The target is a GIY-YIG domain-containing protein, or possibly a single domain of one. The binder is a 119-residue nanobody (VHH).

Target sequence: MRNKRDTYVYELFDSRKIVYIGITDDLERREQEHLGEGKKFTSIRTMSPKLTKESALEREDERISQYQKGHNGRTPKYNKK

Starting nanobody: QVQLVESGGGLVQPGGSLRLSCAASGFTSSIDNMYWVRQAPGKGPEWLSHMYLKDGTTKYTDSVKGRFTISRDNAKNTLYLQMNSLKPDDTAVYYCVALSLKKGTVDYWGQGTQVTVSS

This is the structural model for those sequences.
């Protein structure tokens, strides 16, 4: 399978608190999708340059694990547990 | 609009060190973040390290934390990656990447520099 670099790892913030960690190929579209789903947040920020989807998934997993280490094993508010 | 040129790669023995440089030119004031990313043959790009240019905050992937150090010389618009305690698994093409958030999130990549760790 071809691995094009098209995927950002990003975080949603409610003020200074991370509420979601995810991946997307389009930050603006994904932000609108989250708003349409009723999530409450003040900003979306990319935490990576464009990576392949596989590499972005790996980085996303690492970022979630890093968050869990600082939050008694819990994921961000809007991530599944 | 932004050009990045990496240098400093080469052949080094396990346990050795290398310092990579990334010279940035063009509209460098538009850059918000800089990164080091590597790609080994047959593998996808691996994000290694990240610097926020606003305040100099740095972050690292777990596999290089404590061995690699990202730094920047603002006067020369040059990003560095000091790589110590190199292992054969560090063999890859290393890319410097700059991200601009001021123009609808654009990333700029250098051509890469080869690092080979082998006895």
């Amino acid at each position: 399978m071809r691995n094009k670099r098209d995927t950002y790892v990003y975080e949603l913030f409610d003020s200074r608190k991370i509420v979601y960690i995810g991946i997307t190929d389009d930050l603006e579209r994904r932000e609108q999708e989250h708003l349409g789903e009723g999530k409450k947040f003040t900003s979306i920020r990319t935490m990576s340059p464009k990576l392949t989807k596989e590499s972005a998934l790996e980085r996303e997993d690492e970022r979630i694990s890093q968050y869990q280490k600082g939050h008694n094993g819990r994921t961000p508010k809007y991530n599944k547990k | 609009q932004v050009q990045l040129v990496e240098s400093g790669g080469g052949l080094v023995q396990p346990g050795g060190s290398l310092r990579l440089s990334c010279a940035a030119s063009g509209f460098t004031s538009s850059i918000d973040n800089m990164y080091w990313v590597r790609q080994a043959p047959g593998k996808g790009p691996e994000w290694l390290s990240h610097m926020y240019l606003k305040d100099g905050t740095t972050k690292y992937t777990d596999s290089v934390k404590g061995r690699f150090t990202i730094s920047r010389d603002n006067a020369k618009n040059t990003l560095y990656l000091q790589m110590n305690s190199l292992k054969p698994d560090d063999t890859a093409v290393y890319y410097c990447v700059a991200l601009s958030l001021k123009k609808g999130t654009v990333d700029y990549w250098g051509q890469g520099t080869q690092v080979t760790v082998s006895s």

The site centers on a stretch of the target from Arg45 to Thr52, which passes from strand into loop. Around it lie Arg5, Tyr8 and a helical face running from Ser55 to Lys69. Residues are numbered sequentially along each chain, without an antibody numbering scheme.

All structures and binding effects here come from prediction, with no laboratory measurement behind them. Each mutant is compared with the template, the best design up to that point.

## Mutant 1

Problem: Is Tyr35Lys, in CDR1, predicted to be harmful or helpful to the complex with the target?

Solution: Very harmful. The binder's Tyr35 rests against target Ser48 and Pro49, and with lysine the model finds no reliable arrangement of the complex. A flexible, charged chain is probably a poor substitute for a flat ring beside proline. The starting design remains the template.

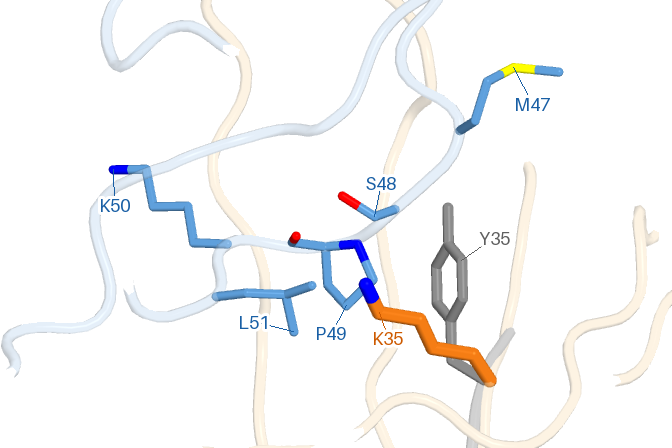
Tyr35Lys laid onto the template's pose near target Met47 to Leu51, with the old side chain gray, the new one orange and target residues blue. Throughout, dashed lines are the polar contacts of just the one model drawn; the text counts only contacts that most of the models share.

## Mutant 2

Problem: Is predicted binding better after Tyr35Glu, or not?

Solution: It is far worse, again with no dependable pose. Since both charges fare badly, the loss of the ring against target Ser48 and Pro49 is a likelier cause than the sign of the charge.

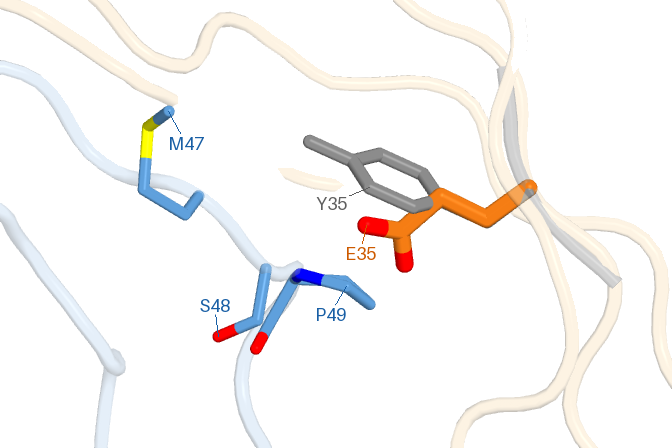
Tyr35Glu overlaid on the template's pose, with target Met47, Ser48 and Pro49.

## Mutant 3

Problem: Is Tyr35Ile harmful or helpful in the model?

Solution: Very harmful, apparently. Isoleucine is uncharged and hydrophobic, yet the binder's placement becomes uncertain. Its short, branched shape may be unable to cover target Ser48 and Pro49 as tyrosine does.

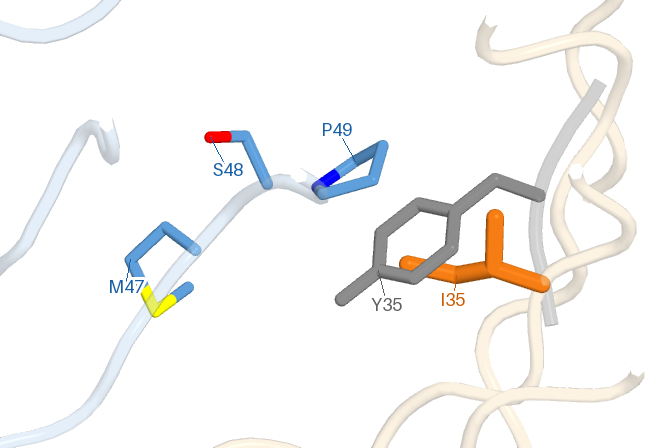
Tyr35Ile beside target Met47, Ser48 and Pro49.

## Mutant 4

Problem: Does Tyr35Leu leave predicted binding unchanged?

Solution: No, it goes down sharply. Leucine branches farther from the backbone than isoleucine, but it too yields no trustworthy complex. Hydrophobicity alone seems insufficient against the target's loop.

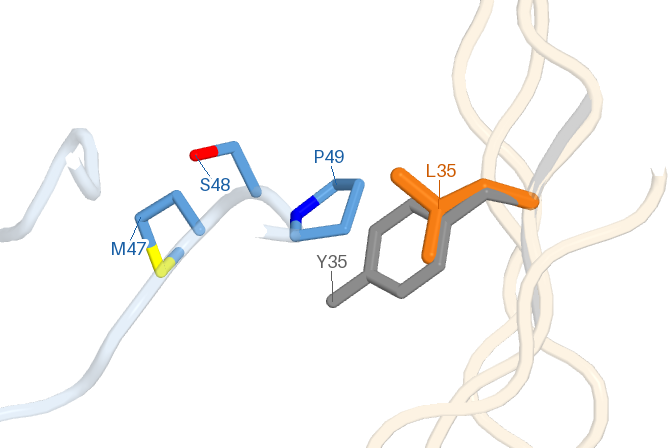
Tyr35Leu superimposed on the template's pose, with target Met47, Ser48 and Pro49.

## Mutant 5

Problem: Is it true that Thr105Trp, in CDR3, would leave binding to the target unaffected?

Solution: No, binding is expected to drop. The binder's Thr105 sits against target Tyr8. Tryptophan could in principle stack on that ring, but the mutant has no convincing pose, so the large indole may simply not fit. Threonine stays.

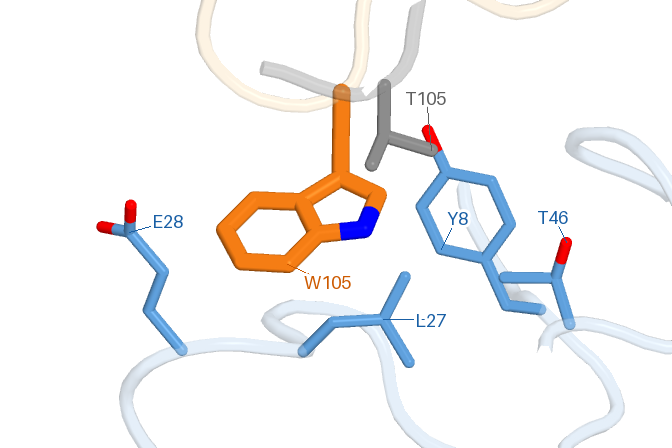
Thr105Trp among target Tyr8, Leu27, Glu28 and Thr46.

## Mutant 6

Problem: Is Leu99Gln, in CDR3, computed to be harmful or helpful to the complex?

Solution: Very helpful. Leucine only packs against target Thr46, whereas glutamine hydrogen-bonds to Thr46 and to the backbone of target Ser48. Two other binder residues gain hydrogen bonds, Asn33 to Thr46 and Tyr35 to the Ser48 backbone, while the binder's Asp107 stops packing against target Lys50.

The amide probably suits this spot because it can pair with polar groups that leucine can only cover. This mutant becomes the template.

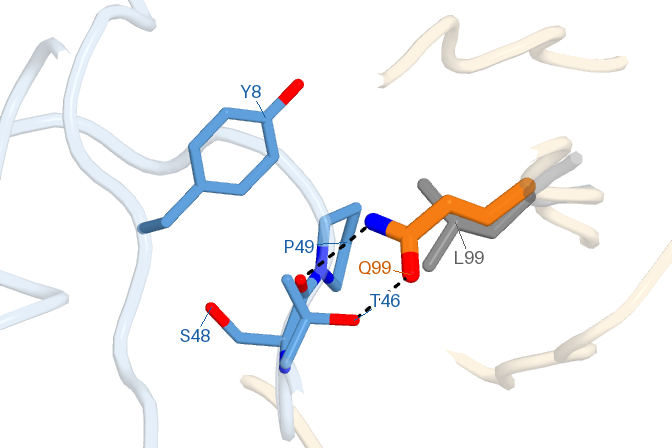
Leu99Gln with target Tyr8, Thr46, Ser48 and Pro49.

## Mutant 7

Problem: Is modelled binding better after Tyr35Gly, or not?

Solution: It is much worse. In the new template, the binder's Tyr35 lies against target Met47, Ser48 and Pro49 and hydrogen-bonds to the Ser48 backbone. Glycine has no side chain for either job, and no reliable complex emerges.

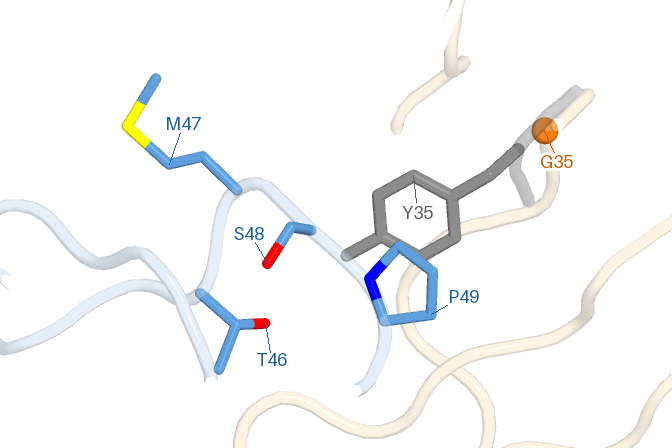
Tyr35Gly laid onto the template's pose, with target Thr46 to Pro49.

## Mutant 8

Problem: Is Asp107Leu, in CDR3, predicted to be harmful or helpful?

Solution: Very harmful, apparently. The binder's Asp107 touches target Tyr8 and Pro49 and hydrogen-bonds to the backbone of target Lys50. Leucine has a similar shape but no polar atoms in its side chain. Losing that bond may be why the mutant cannot be placed with confidence.

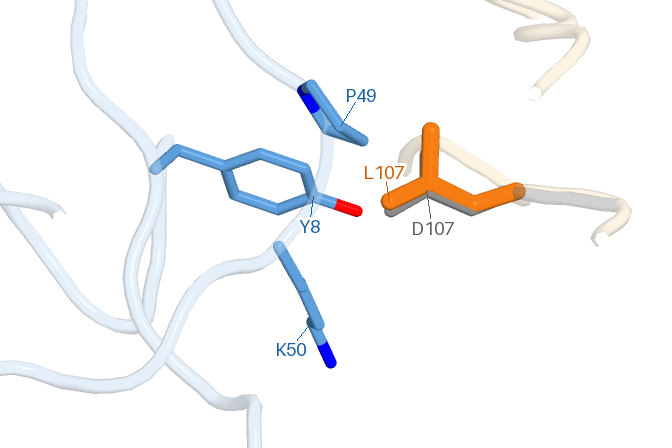
Asp107Leu overlaid on the template's pose, with target Tyr8, Pro49 and Lys50.

## Mutant 9

Problem: Does Tyr35Val leave computed binding unchanged?

Solution: No, it falls steeply, and the pose is uncertain. Valine is probably too short to span target Met47 to Pro49, and its side chain cannot hydrogen-bond to the Ser48 backbone.

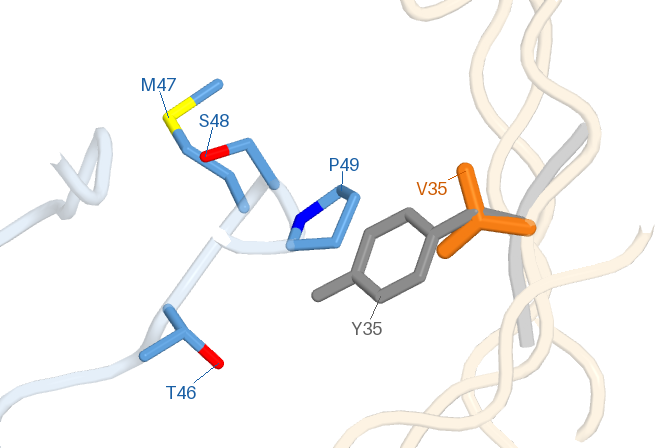
Tyr35Val superimposed on the template's pose, with target Thr46 to Pro49.

## Mutant 10

Problem: Is it true that Tyr35Leu, now made alongside Gln99, would leave binding unaffected?

Solution: No, predicted binding drops a long way, once more without a dependable pose. The hydrogen bonds that come with the binder's Gln99 evidently do not make up for losing tyrosine's hold on the target's loop.

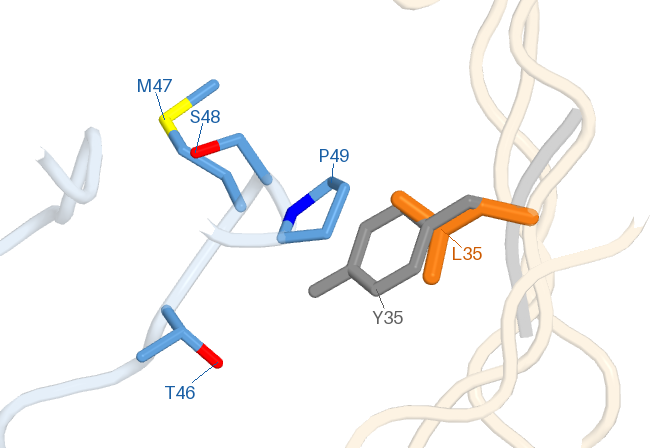
Tyr35Leu laid onto the Gln99 template's pose, with target Thr46 to Pro49.

## Mutant 11

Problem: In the model, is Tyr35Arg harmful or helpful to the complex with the target?

Solution: Very harmful. Arginine has length, a flat end group and hydrogen-bond donors, yet gives no credible complex. Its flexibility and charge may be ill suited to the uncharged target residues Met47, Ser48 and Pro49, which tyrosine covers with a rigid ring.

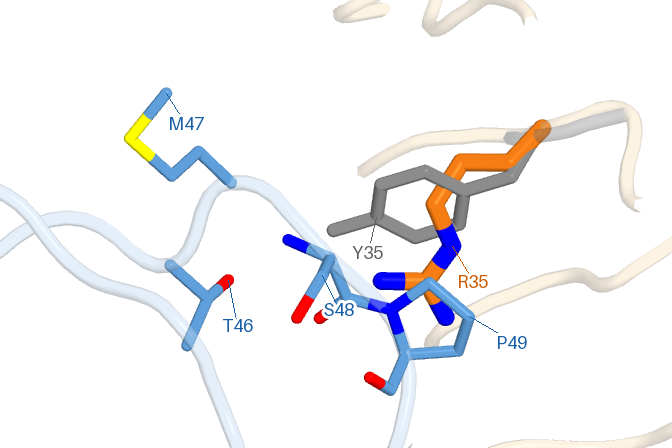
Tyr35Arg overlaid on the template's pose, with target Thr46 to Pro49.

## Mutant 12

Problem: Is expected binding better after Val97Tyr, in CDR3, or not?

Solution: It is far worse. The binder's Val97 nestles against target Pro49, and with tyrosine the model cannot settle on a pose. Binder residues Tyr35, Asp107 and Trp109 already touch that proline, so another ring probably crowds the space.

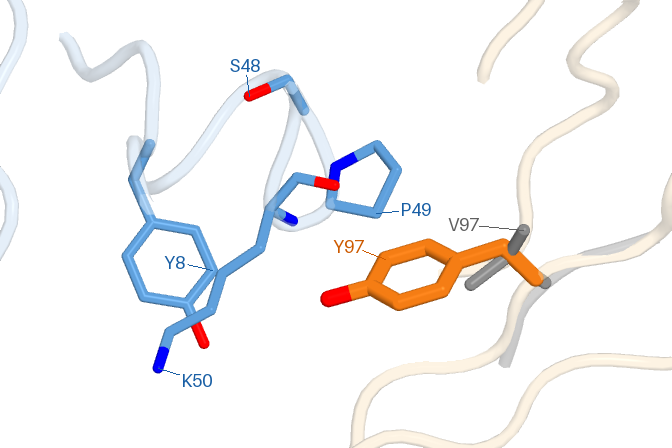
Val97Tyr superimposed on the template's pose, with target Tyr8, Ser48, Pro49 and Lys50.

## Mutant 13

Problem: Is Asp107Phe computed to be harmful or helpful?

Solution: Very harmful, apparently. A phenyl ring might seem a good neighbor for target Tyr8 and Pro49, but no reliable arrangement results. Like leucine, it removes the charge and the side chain's ability to bond to the target's Lys50 backbone, which suggests that this position needs polarity.

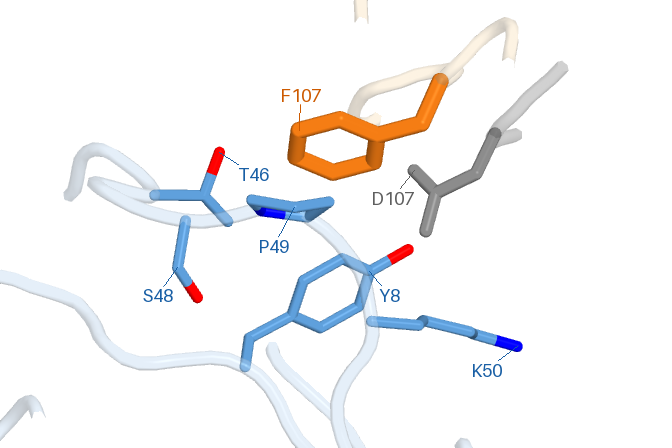
Asp107Phe with target Tyr8, Thr46, Ser48, Pro49 and Lys50.

## Mutant 14

Problem: Does Tyr35Ser leave modelled binding unchanged?

Solution: No, it goes down heavily, and the binder's position is left in doubt. Serine keeps a hydroxyl but holds it close to the main chain. Tyrosine's ring probably matters both as a packing surface and as a spacer that carries the hydroxyl out to target Ser48.

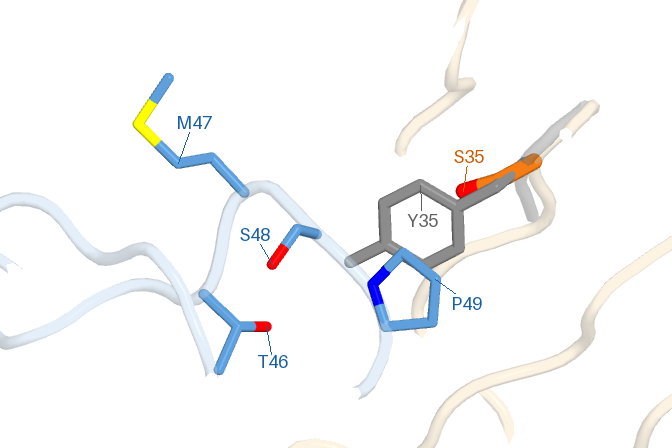
Tyr35Ser laid onto the template's pose, with target Thr46 to Pro49.

## Mutant 15

Problem: Is it true that Lys59Tyr, in CDR2, would leave binding to the target unaffected?

Solution: No, binding is predicted to rise. The binder's Lys59 places a positive charge near target Arg63, which is also positive. Tyrosine removes that pairing and packs against target Met47. Relief of repulsion and the new packing may both contribute, and this mutant cannot separate them.

The gain comes despite some losses. The binder's Tyr35 leaves Met47, and its Trp47 gives up both a hydrogen bond to the Met47 backbone and its packing on target Ser48. The template now carries Gln99 and Tyr59.

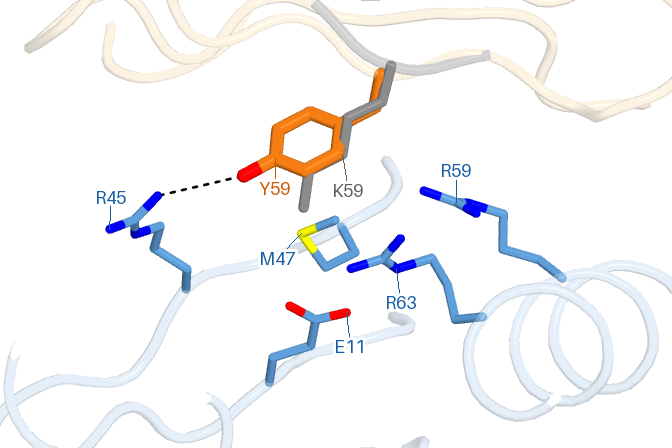
Lys59Tyr with target Glu11, Arg45, Met47, Arg59 and Arg63.

## Mutant 16

Problem: Is Lys54Asp, in CDR2, predicted to be harmful or helpful to the complex?

Solution: Very harmful. The binder's Lys54 has no lasting contact with the target, while aspartate forms a salt bridge with target Arg45. The binder's Tyr35 and Trp47 also regain their packing on target Met47 and Ser48, respectively, and its Tyr52 hydrogen-bonds to the backbone of target Thr46.

These contacts look favorable and do not explain the result. A new salt bridge is no guarantee of a better design, and Lys54 stays.

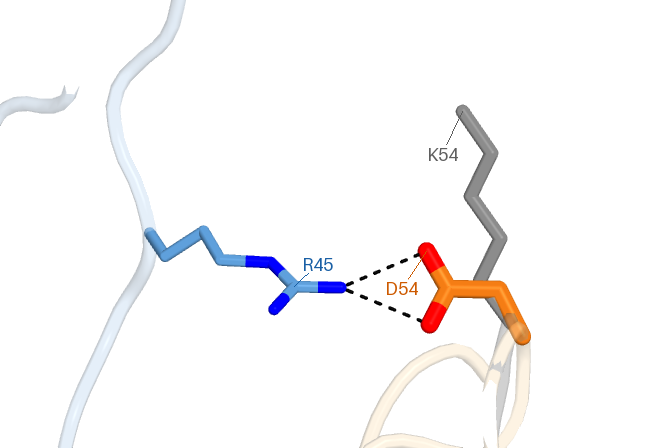
Lys54Asp beside target Arg45.

## Mutant 17

Problem: Is computed binding better after Leu101Ser, in CDR3, or not?

Solution: Better, yes. Both leucine and serine only graze target Thr46, and the contacts that change lie elsewhere. The binder's Asn33 shifts its hydrogen bond to the Thr46 backbone, and its Gln99 loses the bond to Thr46. The binder's Tyr35 packs on target Met47 again, and its Trp47 recovers the bond to the Met47 backbone.

A small polar residue may suit a position where leucine has little to bury itself against, though the contacts leave the cause unclear. Ser101 is kept.

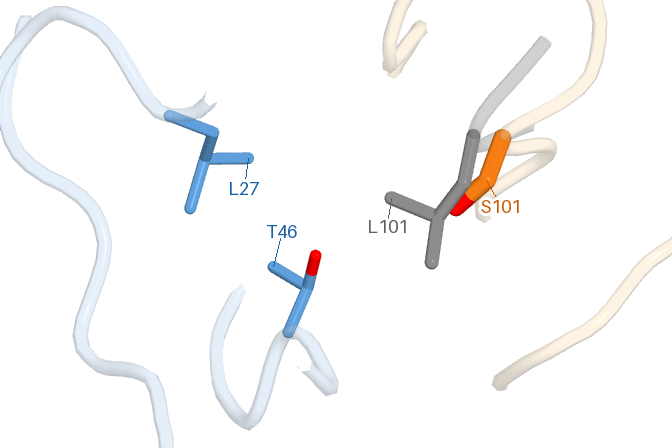
Leu101Ser with target Leu27 and Thr46.

## The resulting design

The best design overall carries Lys59Tyr, Leu99Gln and Leu101Ser. It is predicted to bind far better than the starting nanobody, and its interface is modelled with confidence.

Final sequence: QVQLVESGGGLVQPGGSLRLSCAASGFTSSIDNMYWVRQAPGKGPEWLSHMYLKDGTTYYTDSVKGRFTISRDNAKNTLYLQMNSLKPDDTAVYYCVAQSSKKGTVDYWGQGTQVTVSS

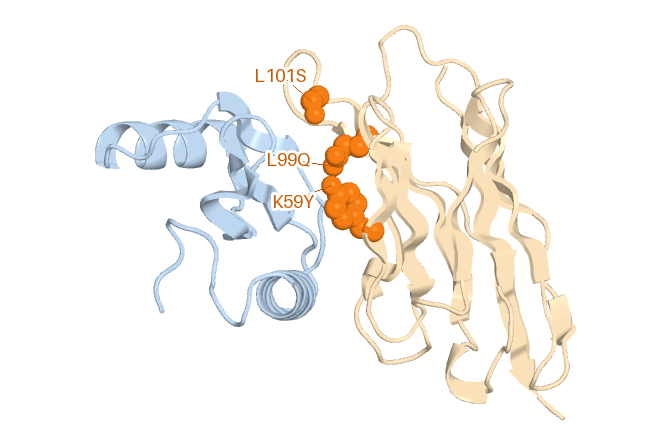
The whole final complex, with the target pale blue, the binder pale orange and the side chains that differ from the start as orange spheres.

## What the target wants

The predictions favor a binder that fits closely around target Thr46 to Lys50 and hydrogen-bonds to its backbone. On the binder, they favor tyrosine at 35, which covers target Met47 to Pro49 and, in the final design, bonds to the Thr46 and Ser48 backbones. No other aromatic residue is tested there. They also favor glutamine at 99 and aspartate at 107, bonded to the backbones of target Ser48 and Lys50, respectively.

Compact side chains are preferred at binder positions 97 and 105, with valine against target Pro49 and threonine against target Tyr8 and Leu27. Tyrosine at 59 suits target Met47, and serine does better than leucine at 101.

The binder's framework completes the modelled interface. Its Val37, Pro45, Trp47 and Trp109 supply packing, while its Tyr60, Thr61 and Asp62 make polar contacts along the target helix bearing Glu62, Gln66 and Lys69. None of these is mutated here, so their preferences remain open.

The predictions argue against small, aliphatic or charged replacements for the binder's Tyr35, large rings at 97 or 105, hydrophobic residues at 107, aspartate at 54, and lysine at 59 near target Arg63.